A tryptophan on one of the target's helices is the landmark of this site: two helices and a loop of the binder converge on it. The target is a vertebrate cytochrome c oxidase subunit, and the binder is an 86-residue helical miniprotein. All structures and binding effects described here come from computer modelling, not from measurement.

Target sequence: MAEDIKAKLENYRTAPFDARFPNQNQTRNCWSNYLDYHRCQKALDAKGVDNTPCDWYKRVYKSLCPMSWIEKWDDQREAGTFPGKI

Starting binder: SVPEAYIEKLLKLARAGDLREIDLLSKLAVREFAAVDPRAMLVELDRMRREAFRRARSFSSSDHRLITRFFNYIKDSFEIMARLAQ

This is the structural model for those sequences.
């Protein structure tokens, strides 16, 4: 496990990532795009219009966020305990 | 251990002056520890930082700045997550 850092770094270098934020904290941008996706979905659904324009935000947060955070936030939204304002 | 492996790699990169690799390592570390409770992770990060600087007592000021940069990036991420966990 600990001996695998070299391999983990190489896998990280070759994975798709959002180069727009090379020196910015990815967690802040991850959170912002997660919120923006769900806010966009709520707003467009309320208007009864196609919500596929929101999918850009989803593609970004899938790139930036660790999967365990996405899963936790999705569960929290379903349970009504999500800490973000949507 | 996984924390020990990160300290070992960090110190090698700091001595080499490899800023880009240190930034990649910090992003990898956030992903590695994403499932850990954020408050517990902040405690562990402080322990790791103290140990890294103990080993780096003879390192240059510029090496110390790279070590600090690594830990600040990860700390900023888990501080965001800790506020969300309330």
């Amino acid at each position: 496990m600990a001996e695998d850092i070299k391999a983990k770094l190489e896998n990280y270098r070759t994975a798709p990532f959002d180069a727009r934020f090379p020196n910015q904290n990815q967690t802040r941008n991850c959170w912002s795009n997660y919120l923006d996706y769900h806010r966009c979905q709520k707003a467009l659904d309320a208007k009864g219009v196609d919500n596929t324009p929101c999918d850009w935000y989803k593609r970004v947060y899938k790139s930036l966020c660790p999967m365990s955070w996405i899963e936790k936030w999705d569960d929290q939204r379903e349970a009504g305990t999500f800490p973000g304002k949507i | 251990s996984v924390p020990e492996a990160y300290i070992e790699k960090l110190l090698k990169l700091a001595r080499a002056g490899d800023l880009r690799e240190i930034d990649l390592l910090s992003k990898l570390a956030v992903r590695e520890f994403a499932a850990v409770d954020p408050r517990a992770m902040l405690v562990e990060l402080d322990r790791m930082r103290r140990e890294a600087f103990r080993r780096a007592r003879s390192f240059s000021s510029s090496d110390h700045r790279l070590i600090t940069r690594f830990f600040n990036y990860i700390k900023d991420s888990f501080e965001i997550m800790a506020r969300l966990a309330q």

Binder helix 1 lies against the target's N-terminal end, helix 2 runs past target Lys8, Leu9 and Tyr12, and helix 4 covers target Asn25, Thr27 and Trp31. The landmark, target Trp69, meets binder Val30, Ala34 and Met81. Each variant is built on and compared with the reference, the best design so far, initially the starting binder.

K27D replaces a helix 2 lysine that rests against target Tyr12 and Gln26 and hydrogen-bonds to the Pro22 backbone. The variant is likely a better binder than the reference. Asp27 hydrogen-bonds to target Tyr12, as binder Arg31 now does too, suggesting that a short acceptor suits the tyrosine hydroxyl. K27D is carried forward.

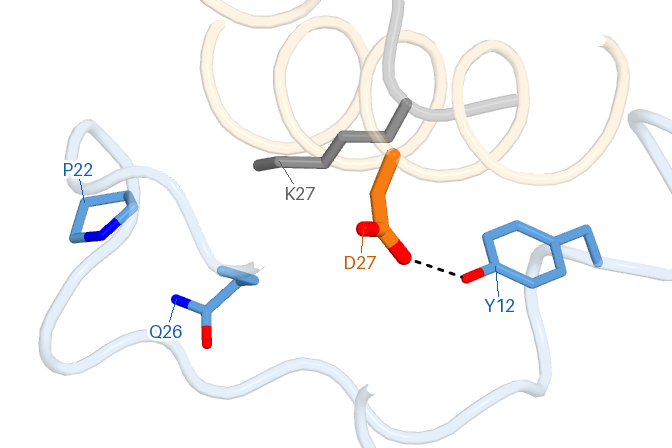
K27D near target Tyr12, Pro22 and Gln26, with the old side chain gray, the new one orange and target residues blue. Here and below, any dashes link polar atoms that lie close in one sampled model; the text goes by what most predictions agree on, which may be fewer bonds.

I80F changes a helix 4 isoleucine that contacts target Thr27 and Arg28. Predicted binding improves. Phe80 keeps both contacts and reaches target Trp31, while binder Asp76 gains a salt bridge to target Arg28. The ring probably fills this surface more fully, and it joins the reference.

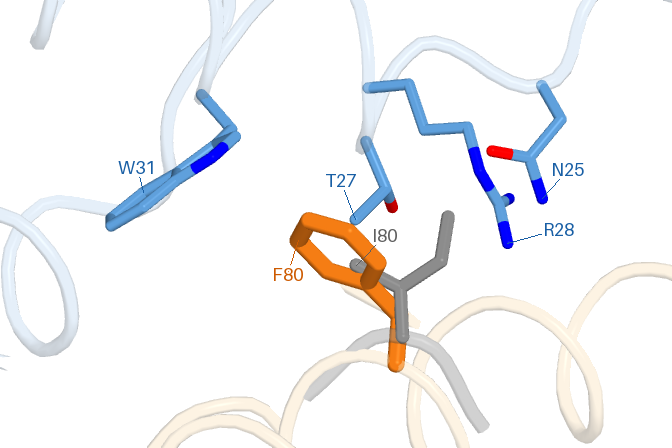
I80F beside target Thr27, Arg28 and Trp31.

S1N, E21F and M81W come together. Binder Ser1 and Glu21 have no steady partner in the reference, while Met81 in helix 4 lies against target Trp69 and Trp73. The modelled interaction is much weaker. Asn1 grazes target Met1, Phe21 meets target Leu9, and Trp81 retains both tryptophans. Crowding at 81 is plausible, but no mutation is isolated.

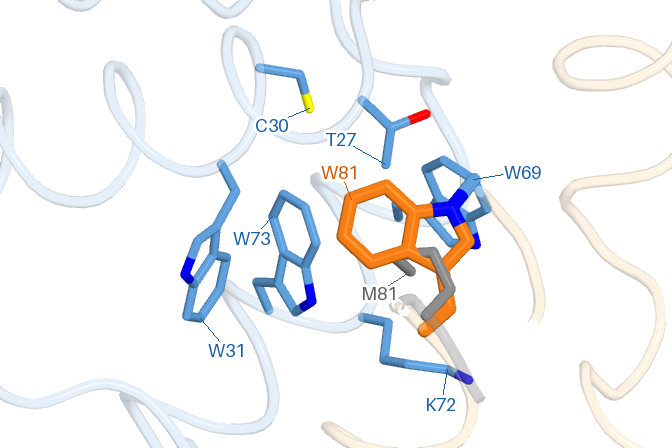
M81W among target Trp31, Trp69 and Trp73.

D23A, Y73F and F80Y alter Asp23 in helix 2, which brushes target Asn23, and two helix 4 residues: Tyr73, hydrogen-bonded to target Gln24 and Asn25, and Phe80, against target Thr27, Arg28 and Trp31. This binder is predicted to fall far short of the reference. Ala23 has no stable contact, Phe73 trades its hydrogen bonds for contact with target Asn23, and Tyr80 keeps the same neighbors. Lost polar contacts or a poorly accommodated hydroxyl at 80 could be responsible.

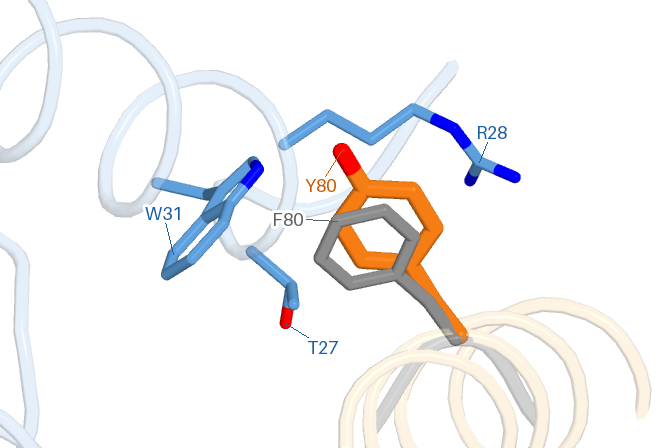
F80Y beside target Thr27, Arg28 and Trp31.

Q86N shortens the binder's last residue, which has no lasting contact with the target. The variant is likely on par with the reference. Asn86 is equally unengaged, so the mutation presumably falls outside the interface.

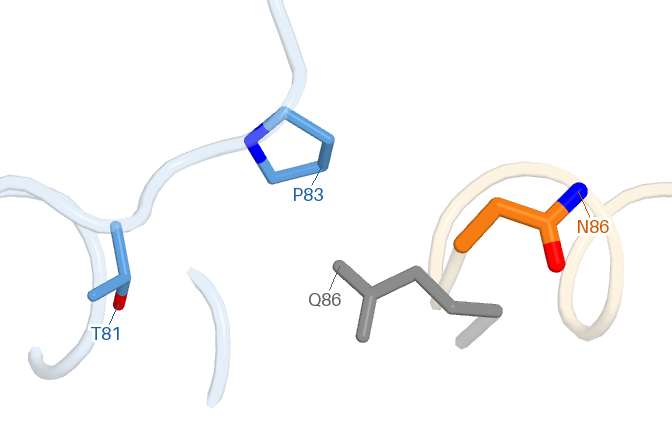
Q86N with target Thr81 and Pro83.

F78W enlarges a helix 4 ring that only skims target Trp69. Computed binding weakens sharply. Trp78 makes fuller contact with that tryptophan, but the salt bridge from binder Asp76 to target Arg28 disappears. The added bulk may disturb the seating of helix 4.

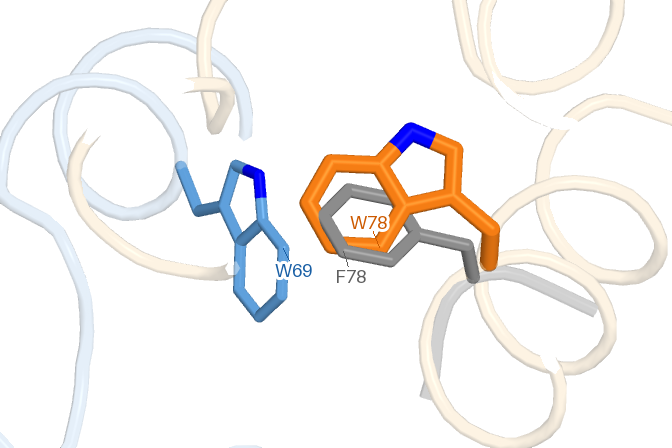
F78W next to target Trp69.

K9R, R31A and A34E span helix 1, helix 2 and the following loop. Lys9 touches target Leu9, Arg31 hydrogen-bonds to the backbone of target Ser63 and Leu64, and Ala34 nestles against target Pro66 and Trp69, bonding to the latter through its backbone. The interaction is expected to be far weaker. The binder cannot be placed reliably, so its new contacts are unknown. Removing Arg31's bonds or forcing a charge into Ala34's niche might each contribute.

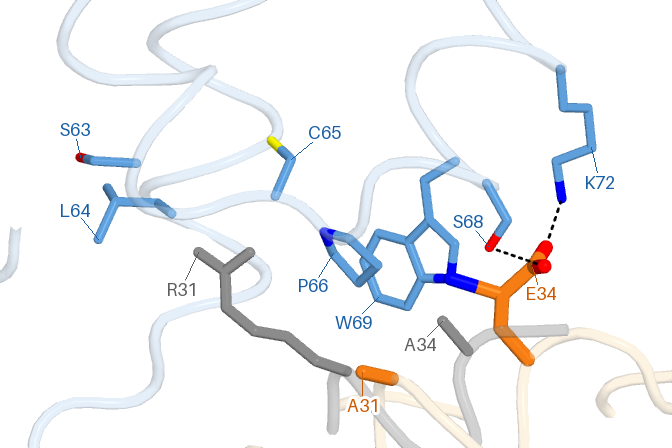
A34E and R31A with target Ser63, Leu64, Pro66 and Trp69.

L24P replaces a helix 2 leucine that leans on target Tyr12. This binder is predicted to match the reference. Pro24 hardly reaches the tyrosine, but binder Leu25 now contacts it, and Tyr73 gains a hydrogen bond to the target's Gln26 backbone. These adjustments may offset proline's usual cost in a helix.

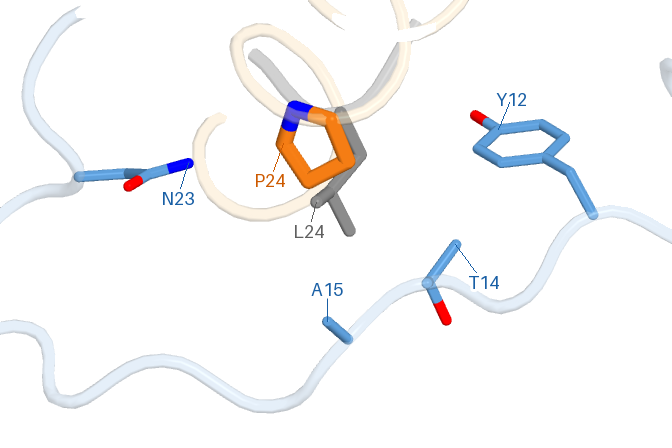
L24P near target Tyr12 and Thr14.

Y73D removes the helix 4 ring that lies on target Gln24 and Asn25 and hydrogen-bonds to the Gln24 backbone. The variant likely binds about as well as the reference. Asp73 keeps only the bond from its own backbone to target Asn25, which suggests that the ring is dispensable.

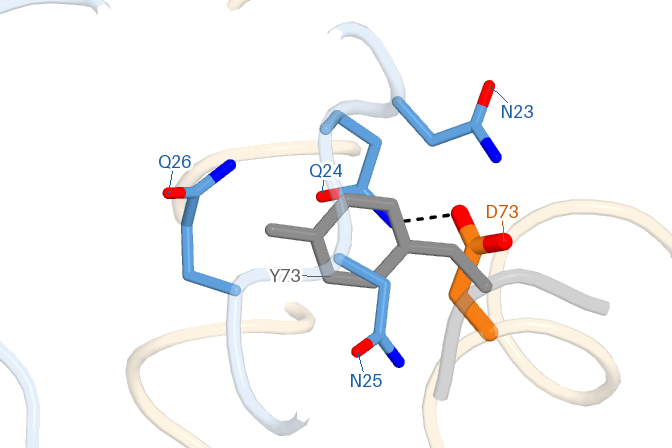
Y73D beside target Gln24 and Asn25.

Y73Q puts a neutral amide in place of that same tyrosine. Predicted binding is essentially unchanged. Gln73 touches target Gln24 and preserves the backbone bond to Asn25, a contact that needs no particular side chain.

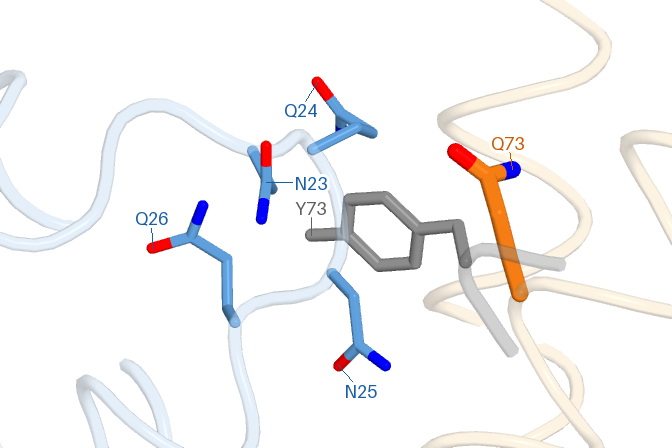
Y73Q beside target Gln24 and Asn25.

R20W swaps a helix 2 arginine that has no regular target partner. The modelled interaction matches that of the reference. Trp20 finds target Ala19, but this peripheral contact apparently adds little.

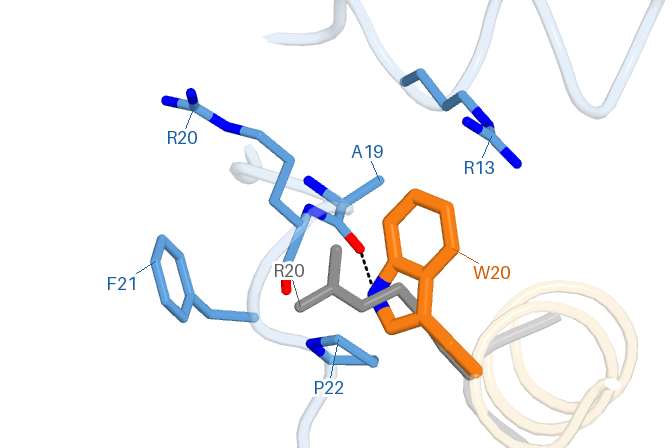
R20W near target Ala19, with the old binder overlaid on the new pose.

F78Y adds a hydroxyl to the binder ring at the edge of target Trp69. This binder is predicted to underperform the reference. Tyr78 makes the same glancing contact, so the contacts do not explain the loss. Together with F78W, it hints at little room for anything beyond phenylalanine.

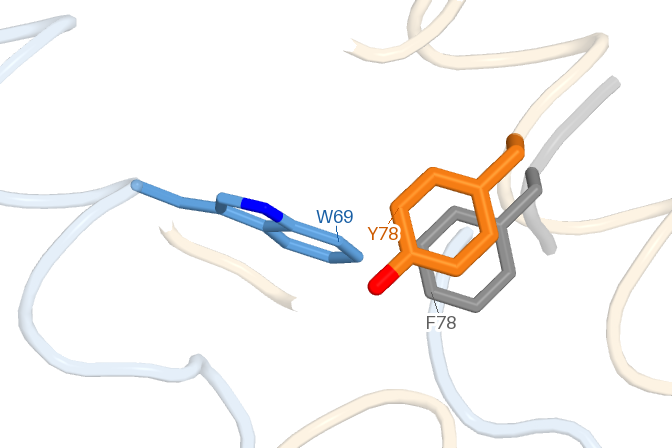
F78Y next to target Trp69.

A35G trims a binder loop residue whose backbone hydrogen-bonds to target Ser68. The variant is likely level with the reference. Gly35 retains the bond, so the methyl group seems unnecessary.

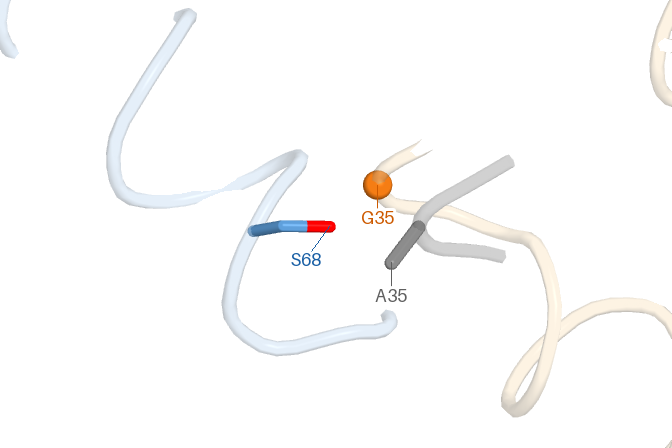
A35G beside target Ser68.

A35H instead enlarges that alanine next to target Ser68. Computed binding stays about the same. His35 keeps the backbone bond, and binder Ala34 adds its own to the same serine. Recognition here appears to rest on the main chain.

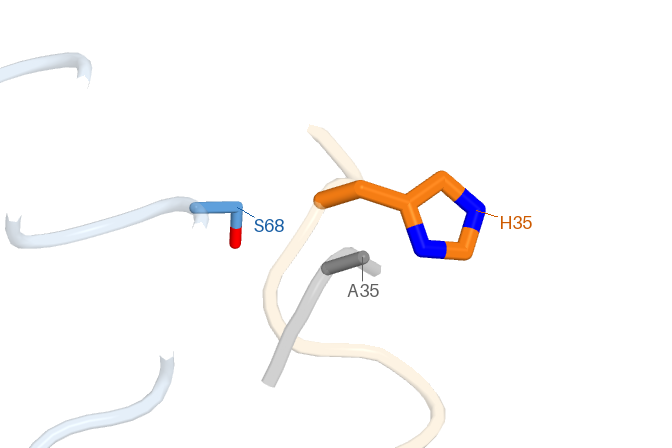
A35H beside target Ser68.

L25M, E32Q and Y73R change two helix 2 residues, Leu25 against target Leu9 and Glu32 salt-bridged to target Lys8, along with Tyr73 on target Gln24 and Asn25. The expected interaction is comparable to the reference's. Met25 still contacts target Leu9, while Gln32 and Arg73 make only faint contacts. The salt bridge seems expendable, at least in this combination.

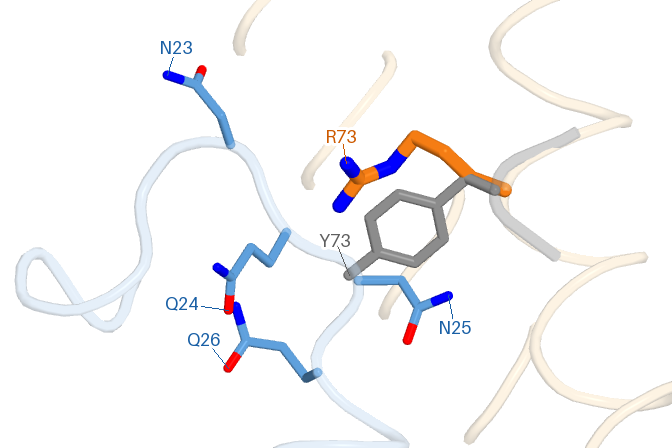
Y73R near target Asn23, Gln24 and Asn25.

K9V, E21R and R31H replace Lys9, which touches target Leu9, the unengaged Glu21, and Arg31, bonded to the backbone of target Ser63 and Leu64. This binder is predicted to outbind the reference. Val9 fits against target Ala2, Ile5 and Lys6, and Arg21 lies along target Leu9 and forms a salt bridge with Glu10. His31 hydrogen-bonds to target Tyr12 and the Leu64 backbone while touching Pro66. Elsewhere, binder Glu8 meets target Ala2, Asp76 loses its salt bridge, and binder Lys12 nears the like charge of target Lys6. Better packing and polar pairing probably outweigh those costs, though no single mutation can be credited. All three enter the reference.

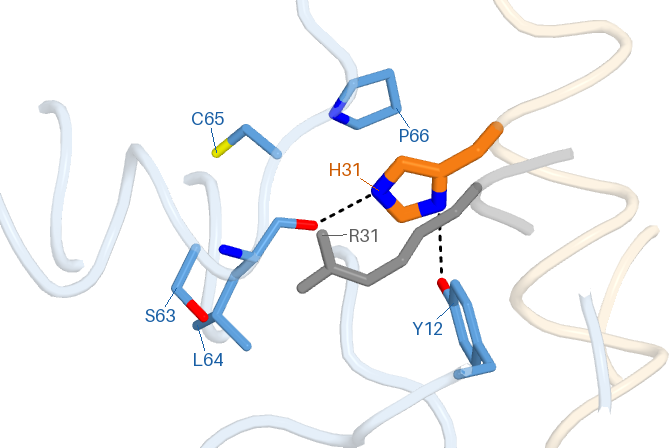
R31H among target Tyr12, Leu64 and Pro66.

L25P replaces the helix 2 leucine that sits on target Leu9. The variant is likely a far poorer binder than the reference. Pro25 loses that contact, the binder shifts, and Asp27 gives up its hydrogen bond to target Tyr12. Unlike methionine, proline probably both distorts the helix here and leaves the target's leucine uncovered.

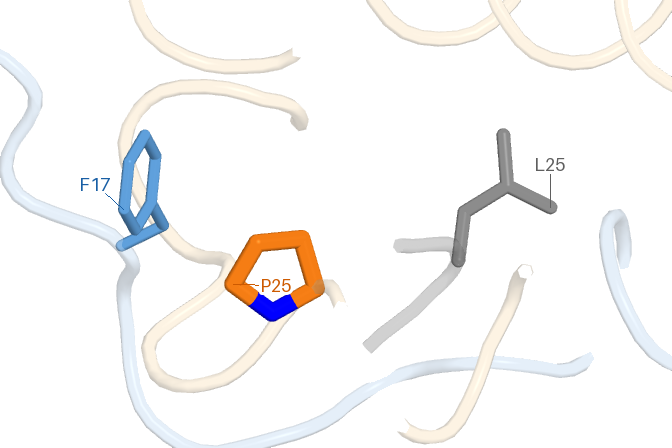
L25P with target Phe17, the old binder overlaid on the new pose.

V9I lengthens the helix 1 valine set against target Ala2, Ile5 and Lys6. Predicted binding holds steady. Ile9 keeps those partners, while binder Leu28 gains target Leu9 and binder Glu8 loses target Ala2. Either branched side chain seems to fit.

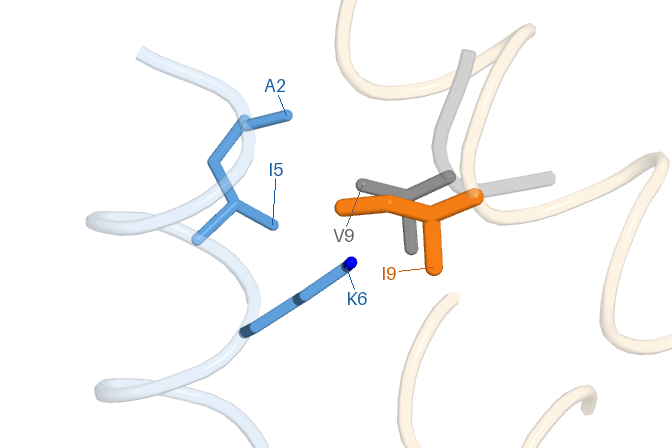
V9I among target Ala2, Ile5 and Lys6.

L84I reshapes a helix 4 leucine in contact with target Trp31, Trp73 and Pro83. The modelled interaction is about as strong as the reference's. Ile84 loses the proline but keeps both tryptophans, which are probably the more important partners.

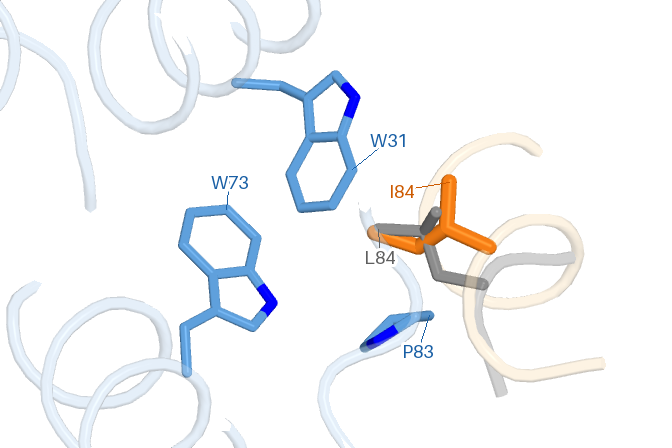
L84I with target Trp31, Trp73 and Pro83.

The best design overall carries K9V, E21R, K27D, R31H and I80F. Its interface is modelled with confidence, and it is predicted to bind far better than the starting binder.

Final binder: SVPEAYIEVLLKLARAGDLRRIDLLSDLAVHEFAAVDPRAMLVELDRMRREAFRRARSFSSSDHRLITRFFNYIKDSFEFMARLAQ

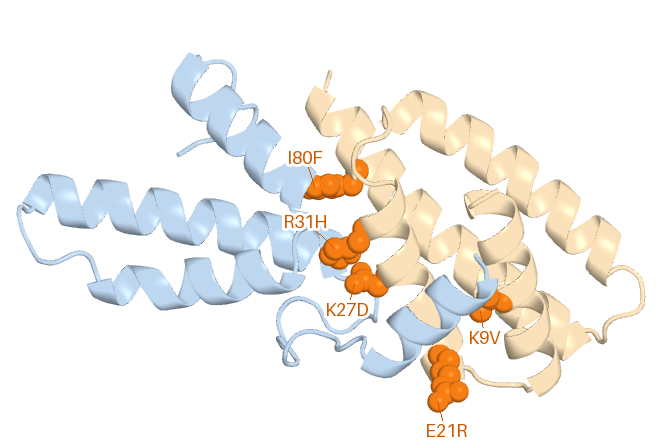
The final complex, with the target pale blue, the binder pale orange and the side chains that differ from the start as orange spheres.

The predictions favor a binder that covers the target's tryptophans with nonpolar side chains: Phe80 against Trp31, Met81 against Trp69 and Trp73, leucine or isoleucine at 84, and Val30 and a small Ala34 beside Trp69. Around target Tyr12 they favor compact hydrogen-bonding partners, most clearly Asp27. His31 is supported as part of a set, with a branched hydrophobic residue at 9 facing target Ile5 and Arg21 facing target Glu10. Binder position 25 suits leucine or, in the one combination tried, methionine over target Leu9.

Binder positions 20, 24, 35, 73 and 86 tolerate the single mutations tried. The predictions argue against proline at 25 and rings larger than phenylalanine at 78. Tyr80, Trp81, Ala31 and Glu34 in the binder also warrant caution, although each appears only alongside other mutations.